Reading an Antibody Interface One Change at a Time

The target is the HTH gntR-type domain-containing protein from Pseudomonadota.

Target sequence: MADDKTSEPMGPATASERVYREIKRLLMEEYWPRGTHLHPGKIAEMLSITKSSTAVREALYRLLGEGMVAHMEGRGFYVP

Starting design, an antibody Fv with heavy chain (HC) and light chain (LC), each numbered sequentially: VH: EVQLVESGGGLVQPGGSLRLSCAASGFNILVFIMHWVRQAPGKGLEWVASINLLDDSTYYADSVKGRFTISADTSKNTAYLQMNSLRAEDTAVYYCARFTPLKSREGDAYWGQGTLVTVSS VL: DIQMTQSPSSLSASVGDRVTITCRASQSISNYLAWYQQKPGKAPKLLIYSASKLQSGVPSRFSGSRSGTDFTLTISSLQPEDFATYYCQQTYDSIILTFGQGTKVEIK

Folding the sequences together gives this model.
């Protein structure tokens, strides 16, 4: 039986998940060289999925927990 | 439709300067690493410079370091190559280029039509 | 930096010939190699990416292969529109682009 999802809300959590998938894809493709600063505001503008740097930051923290990005005090997120 | 259009080429004396422009449409250059590649008449392709627009880091071939500056204005979706202290060996068609990561399953490479720079005394 | 050594620098061939062009990388670059075709006055056109994958819209007579750091572009049956200059490009480094010297394929 097909799953009906027409009544589910579309909100920031959905945007954060889409942002996470896109950033992860680019990281897996090794698009950005190691050391690239992953500026949340520029990434939000780049992906045009959301204007919220908060949603991007949430995705980056998730990727940090997965070991896909690094974080350093004063530098922020970057490609390991 | 992705397009790259170079402009600003021309005839210049040795020691002179030119600024090349690469106007992008169909995509936001912020997303990508932008490149300049040149080709001297009858010769092969030579990488000149790259800019990573995510963190504004810049990279240059040894032959142009200290003389050329790559930059961009994201509000105009345009990359630039400032060429100073030009030499006869800088004579070439200059291309701007953008590549999707060729490690991926997508094979996209976008080049402009090129702009001719002639450095002649 | 990664250097690409391409050979031959030129060749003469007839329509219908099998043409083989090689590039050697100065270090391992995995499958991260592209092949381009360039005609006079035009920008390079992508033929092959990831060493062996055919770009959309490119005829199947073009193929690419890898053995270690040696890469080969093959045109199985040369057509009149294939007379051009061909370049390999390593795509391992997304910043510093390195091209082979080029191979000019001329009419015999």
């Amino acid at each position: 039986m097909a799953d009906d999802k027409t009544s589910e809300p579309m909100g920031p959590a959905t945007a954060s998940e889409r942002v996470y998938r896109e950033i992860k894809r680019l990281l897996m493709e090794e698009y950005w060289p190691r050391g690239t600063h992953l500026h949340p505001g520029k990434i939000a503008e780049m992906l045009s999925i959301t204007k919220s740097s908060t949603a991007v930051r949430e995705a980056l923290y998730r990727l940090l927990g997965e070991g896909m990005v690094a974080h350093m005090e004063g530098r922020g997120f970057y490609v390991p | 439709e992705v397009q790259l259009v170079e402009s600003g080429g021309g005839l210049v004396q040795p020691g002179g300067s030119l600024r090349l422009s690469c106007a992008a449409s169909g995509f936001n250059i912020l997303v990508f690493i932008m490149h300049w590649v040149r080709q001297a008449p009858g010769k092969g392709l030579e990488w000149v410079a790259s800019i990573n627009l995510l963190d504004d880091s810049t990279y240059y071939a040894d032959s142009v370091k200290g003389r050329f500056t790559i930059s961009a204005d994201t509000s105009k979706n345009t990359a630039y190559l400032q060429m100073n202290s030009l030499r006869a060996e800088d004579t070439a068609v200059y291309y701007c280029a953008r590549f999707t990561p060729l490690k991926s399953r997508e094979g996209d490479a976008y080049w402009g039509q090129g702009t001719l720079v002639t450095v002649s005394s | 930096d990664i250097q690409m050594t391409q050979s031959p620098s030129s060749l003469s061939a007839s329509v219908g010939d099998r043409v083989t062009i090689t590039c050697r990388a100065s270090q391992s670059i995995s499958n991260y190699l592209a092949w381009y075709q360039q005609k006079p006055g035009k920008a390079p056109k992508l033929l092959i990416y990831s060493a062996s994958k055919l770009q959309s819209g490119v005829p199947s007579r073009f193929s690419g292969s890898r053995s270690g750091t040696d890469f080969t572009l093959t045109i199985s049956s040369l057509q009149p529109e294939d007379f051009a200059t061909y370049y390999c490009q390593q795509t391992y480094d997304s910043i510093i682009l390195t091209f082979g010297q080029g191979t000019k394929v001329e009419i015999k």

Every structure and every binding outcome described here is a computer prediction; nothing has been measured.

In the event of HC S104A/LC I95V, affinity for the target will probably increase relative to the starting design, our first reference. HC S104, in CDR-H3, lies only loosely against target E29, and A104 does the same. LC I95, in CDR-L3, packs against target P33, while the smaller V95 touches it more lightly. Elsewhere, HC T74 gains a hydrogen bond to target E45 and HC L54 loses a backbone hydrogen bond to target K42. These mixed contacts do not clearly explain the gain, and the two changes share the credit. This design becomes the reference.

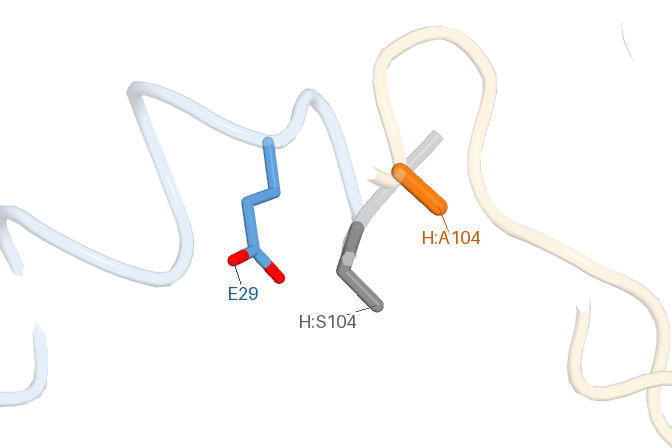
Close-up of HC S104A near target E29, with the old side chain in gray, the new one in orange and the target residue in blue. Each close-up shows one of several predicted models, with close polar atoms joined by dashes; some don't hold up in repeat predictions, and the text doesn't count them.

The HC V31T/D56K mutant should bind the target far less avidly than the reference. In the reference, HC V31 in CDR-H1 packs against target Y31 and M46, and HC D56 in CDR-H2 forms a salt bridge with target K42. With both changes made, the modelled complex is too uncertain for its contacts to be read. A likely contributor is charge: K56 would place a positive group where an acid had faced the positive K42. The more polar T31 may also matter, and the pair cannot be separated. The reference stays.

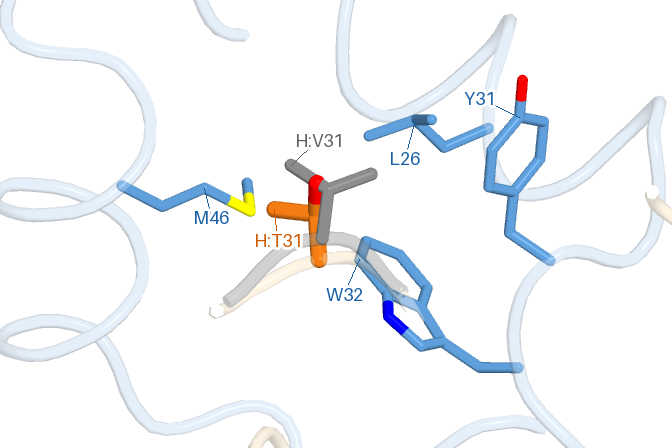
Close-up of HC V31T, laid onto the earlier design's pose, with target L26, Y31, W32 and M46.

Against the reference, HC T100S is predicted to leave a poorer binder. T100, in CDR-H3, has no steady contact with the target, and S100 only grazes target Y31. The surroundings shift more than the site itself. HC I33 moves its packing from target P33 to target Y31 and gains a backbone hydrogen bond there, and HC P101 gains packing on target E29. In exchange, HC V31 loses its packing on target Y31, and HC T74 loses its hydrogen bond to target E45. With gains and losses this mixed, the contacts do not settle why the prediction falls. The reference is kept.

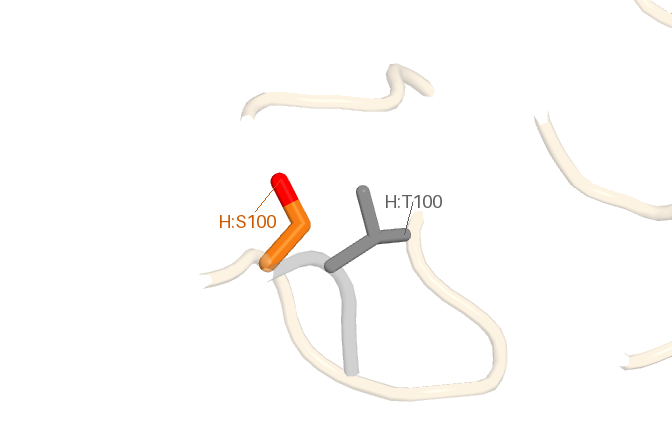
Close-up of HC T100S, with no target residue near enough to be drawn.

In the event of HC L30F/L53E, affinity for the target will probably decrease. HC L30, in CDR-H1, packs against target E45 and M46; F30 keeps only M46. HC L53, in CDR-H2, reaches target K42 through a backbone hydrogen bond, which E53 retains because the backbone is unchanged. HC L54 gains packing on target I43, but HC T74 loses its hydrogen bond to target E45. The weakened hold on E45 may explain the drop, though nothing here shows which change is responsible. The reference does not move.

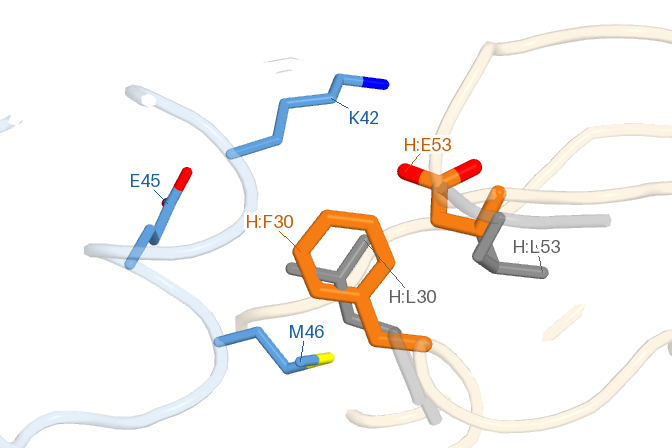
Close-up of HC L30F/L53E with target K42, E45 and M46.

The LC V95N mutant should bind the target less avidly than the reference. V95 rests lightly against target P33, and N95 actually packs more closely on it. More contact, then, does not mean a better prediction. The likely reason is polarity: asparagine's amide is a poorer partner for a nonpolar proline than valine's hydrocarbon side chain. Since this is a single change, the outcome belongs to position 95 alone. V95 remains in the reference.

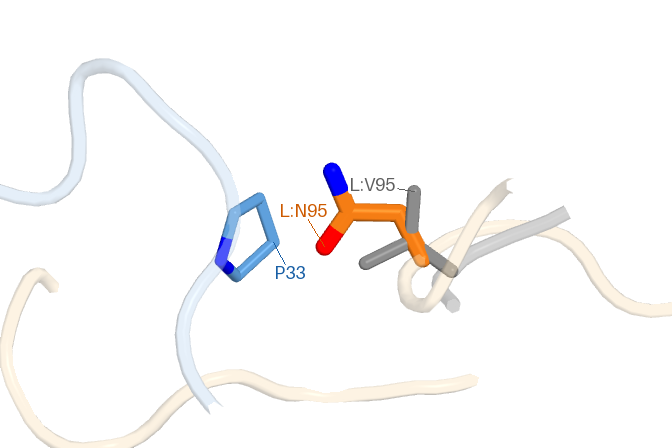
Close-up of LC V95N with target P33.

Against the reference, HC L30W/L54E is predicted to leave a much poorer binder. L30 packs against target E45 and M46, while L54, in CDR-H2, packs against target W32, T36, L38 and K42. No dependable arrangement emerges for the new pair, so its contacts cannot be compared. E54 would put a negative charge among neighbors that include the nonpolar L38 and the largely nonpolar W32, a plausible cause of the fall. W30 is also much bulkier than leucine, and its share is unknown. The reference carries on unchanged.

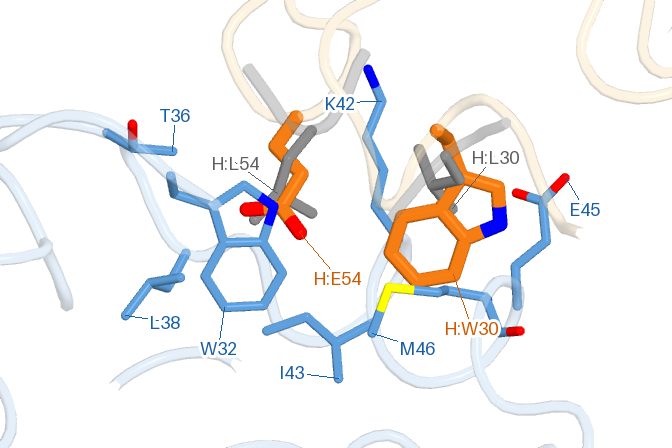
Close-up of HC L30W/L54E, laid onto the earlier design's pose, with target W32, T36, L38, K42, I43, E45 and M46.

In the event of HC F32K, affinity for the target will probably decrease. F32, in CDR-H1, packs against target Y31, and K32 still does. HC P101 even gains packing on target E29, although HC V31 loses its contact with target Y31. What disappears at position 32 is the aromatic ring, and a flexible, charged chain is probably a weaker partner for tyrosine's ring. The reference keeps F32.

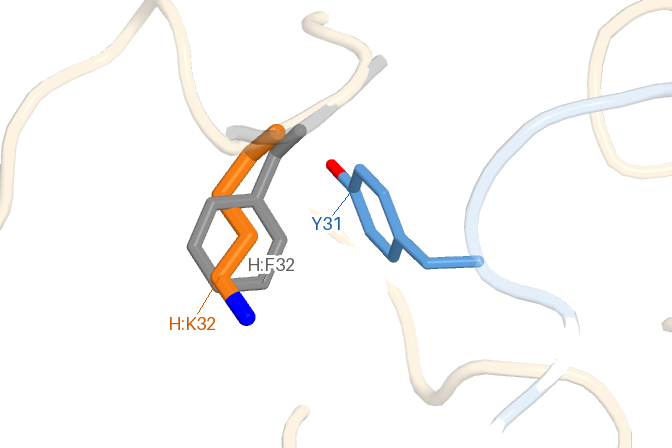
Close-up of HC F32K with target Y31.

The HC D55Y mutant should bind the target far less avidly than the reference. D55, in CDR-H2, packs against target T36 and H37, and its side chain hydrogen-bonds to the backbone of H37. With Y55, the predicted placement is no longer reliable enough to describe. Tyrosine is much larger than aspartate and carries no acid group, so it probably cannot take over this compact, polar role. The change is made alone, which ties the large loss to this position. D55 stays in the reference.

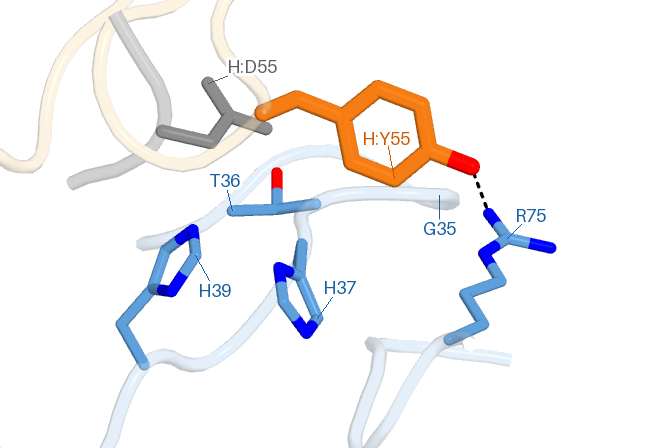
Close-up of HC D55Y with target G35, T36, H37, H39 and R75.

Against the reference, HC D56E/P101N is predicted to leave a poorer binder. E56 preserves the salt bridge with target K42. HC P101, in CDR-H3, packs against target Y31, whereas N101 only brushes target R25 and E29. HC I33 gains packing and a backbone hydrogen bond at target Y31, and HC L54 gains a backbone hydrogen bond to target K42. HC V31 loses target Y31, and HC T74 loses its bond to target E45. Losing proline's nonpolar contact with Y31 may be what costs most, but the pair leaves that unproven. The reference holds.

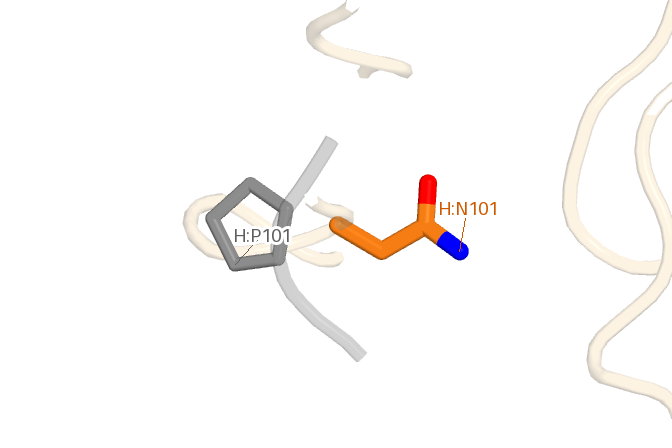
Close-up of HC P101N, with the old binder laid onto the new pose and no target residue near enough to be drawn.

In the event of HC L102P/G107Q, affinity for the target will probably increase. Both positions are in CDR-H3. L102 lies loosely beside target E29 and E30, while P102 packs against E30. Position 107 has no steady target contact before or after. HC L54 also gains packing on target I43. Proline restricts the backbone, which may help hold the loop in a useful shape. The contacts point toward position 102, but no separate test isolates it from G107Q. This design is the new reference.

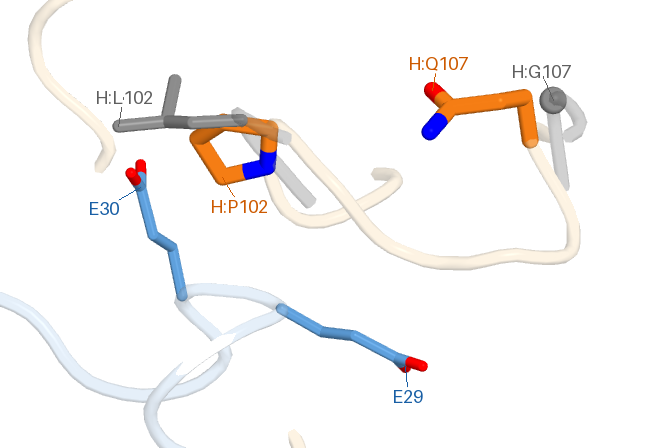
Close-up of HC L102P/G107Q with target E29 and E30.

The HC L53A mutant should bind the target more avidly than the reference. The contact at position 53 is a backbone hydrogen bond to target K42, and A53 keeps it. The only other difference is that HC L54 no longer packs against target T36. Leucine's side chain shows no target contact of its own here, so trimming it probably costs little; why the prediction actually improves is not visible in the contacts. A53 is carried forward in the new reference.

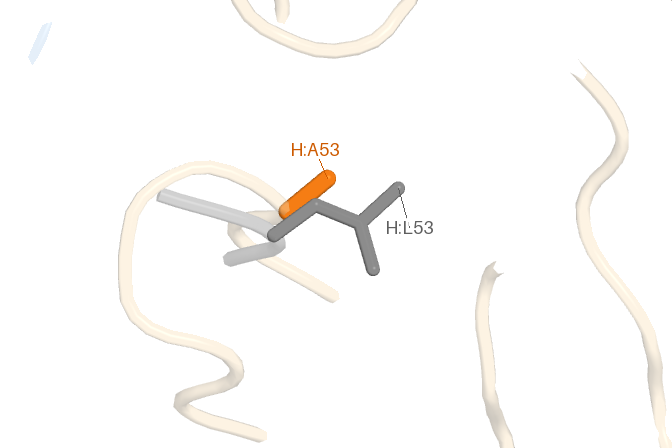
Close-up of HC L53A, with no target residue near enough to be drawn.

Against the reference, HC D108E is predicted to leave an essentially unchanged binder. Position 108, late in CDR-H3, has no steady target contact with either residue. The change also keeps the negative charge and adds only a little length, so a neutral result is unsurprising. The reference stays with D108.

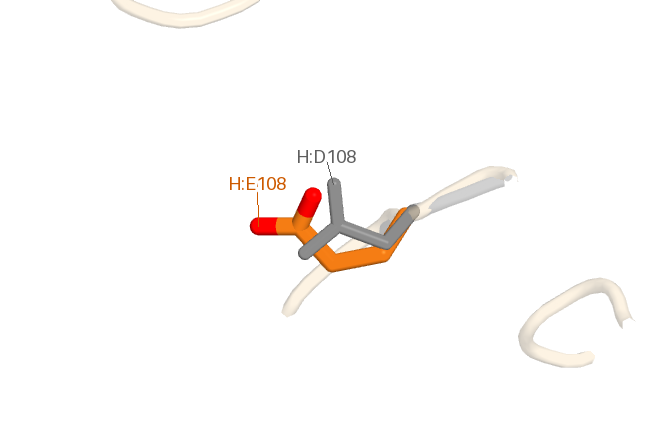
Close-up of HC D108E, with no target residue near enough to be drawn.

In the event of HC T100S/LC K53S, affinity for the target will probably stay put. HC T100 now grazes target Y31, and S100 loses even that. LC K53, in CDR-L2, has no steady target contact, nor does S53. Little was at stake at either site, which probably explains the flat result. T100S alone was predicted to do worse in an earlier reference, so its effect may depend on the surrounding sequence. The reference is retained.

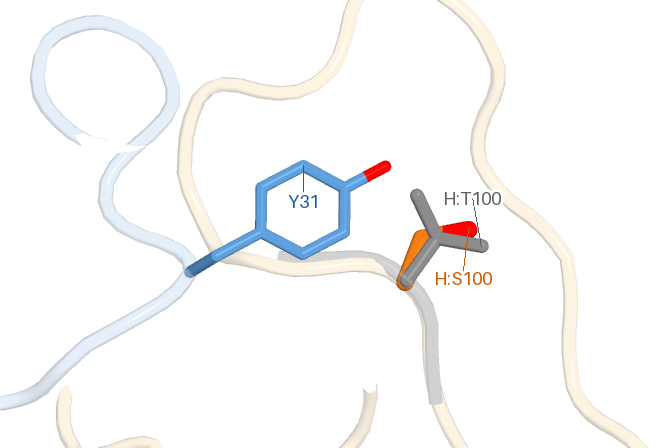
Close-up of HC T100S with target Y31.

The HC I33V/D55E mutant should bind the target far less avidly than the reference. V33, in CDR-H1, still packs against target P33. E55 keeps its packing on target T36 and its side-chain hydrogen bond to the backbone of target H37, but loses the packing on H37. Glutamate's extra length may fit this spot badly. Even so, the lost contact looks small beside the size of the drop, and I33V could contribute. The reference remains.

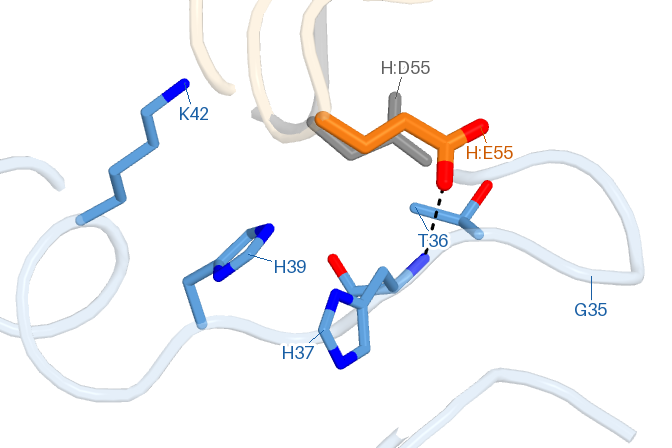
Close-up of HC D55E with target G35, T36, H37, H39 and K42.

Against the reference, HC T100S/LC Y92L is predicted to leave a practically unchanged binder. S100 gives up T100's faint touch on target Y31. LC Y92, in CDR-L3, has no steady target contact, and L92 makes none either. HC P102 gains packing on target E30, and HC K103 gains a backbone-to-backbone hydrogen bond with target E29, yet the prediction does not rise. The contacts do not say why these additions count for so little. The reference is unaltered.

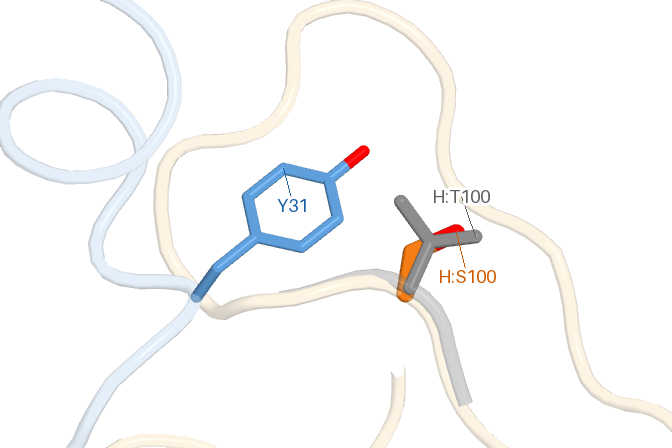
Close-up of HC T100S with target Y31.

In the event of HC L30E/D55E, affinity for the target will probably decrease sharply. L30 packs against target E45 and M46, and D55 holds target T36 and H37 as before. The model gives no trustworthy position for the double mutant. E30 would bring a negative charge toward the negative E45, a likely source of repulsion, while E55 again lengthens the acid at position 55. Their shares cannot be divided. The reference keeps L30 and D55.

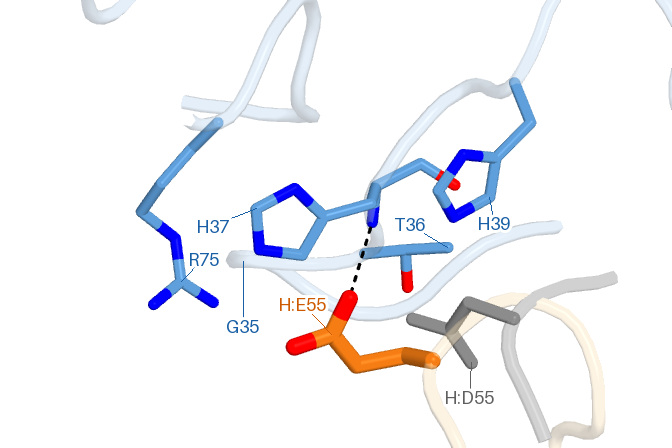
Close-up of HC D55E with target G35, T36, H37, H39 and R75.

The HC R105K mutant should bind the target just about as the reference does. R105, in CDR-H3, forms a salt bridge with target E29 but also sits near the like-charged target R25. K105 only skims E29, and LC V95 loses its packing on target P33. The salt bridge probably adds little overall, perhaps because R25 offsets some of its benefit. The reference is not replaced.

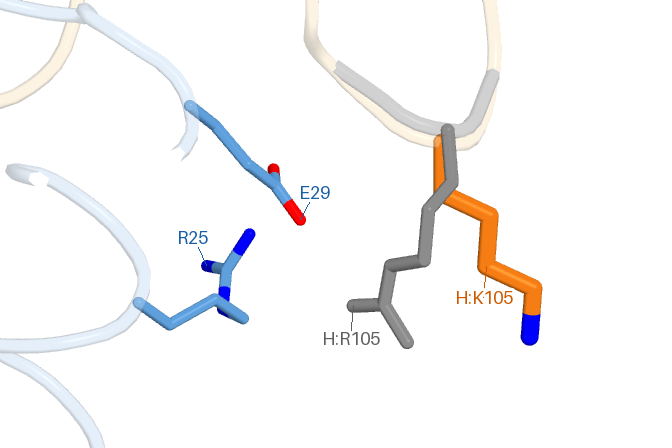
Close-up of HC R105K with target R25 and E29.

The best design overall is the one reached with HC L53A, which also carries HC S104A, L102P and G107Q and LC I95V. It is predicted to bind far better than the starting design.

Best design: VH: EVQLVESGGGLVQPGGSLRLSCAASGFNILVFIMHWVRQAPGKGLEWVASINALDDSTYYADSVKGRFTISADTSKNTAYLQMNSLRAEDTAVYYCARFTPPKAREQDAYWGQGTLVTVSS VL: DIQMTQSPSSLSASVGDRVTITCRASQSISNYLAWYQQKPGKAPKLLIYSASKLQSGVPSRFSGSRSGTDFTLTISSLQPEDFATYYCQQTYDSVILTFGQGTKVEIK

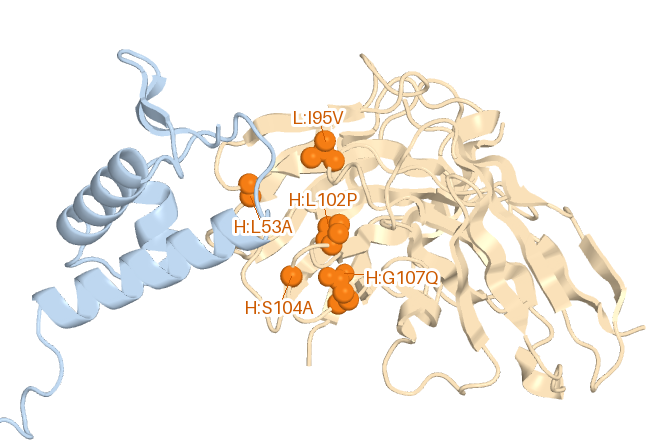
The whole final complex, with the target in pale blue, the binder in pale orange and the side chains that differ from the start as orange spheres.

For this target, the predictions favor a heavy-chain-led interface. The firmest lesson is at HC 55, where a short acid suits target T36 and H37: tyrosine alone brings a large predicted loss, and glutamate does so in two different pairs. HC 54 appears to want a nonpolar side chain near target W32 and K42, and HC 30 favors leucine beside E45 and M46, though every alternative at these two positions was tried within a pair. HC 56 is best kept acidic opposite K42, with the same caution.

Around target Y31, the predictions favor an aromatic residue at HC 32, and probably nonpolar residues at HC 31 and HC 101. At LC 95, a modest nonpolar side chain suits P33 better than a polar amide. HC 53 works through its backbone, so a small alanine is enough. Proline at HC 102 looks promising but was only tested together with G107Q. HC 105 and HC 108 tolerate the similar residues tried, while T100S varies with its background. Above all, the predictions advise against bulk or extra length at HC 55, and they give reason to avoid a positive charge facing K42 or a negative one near E45.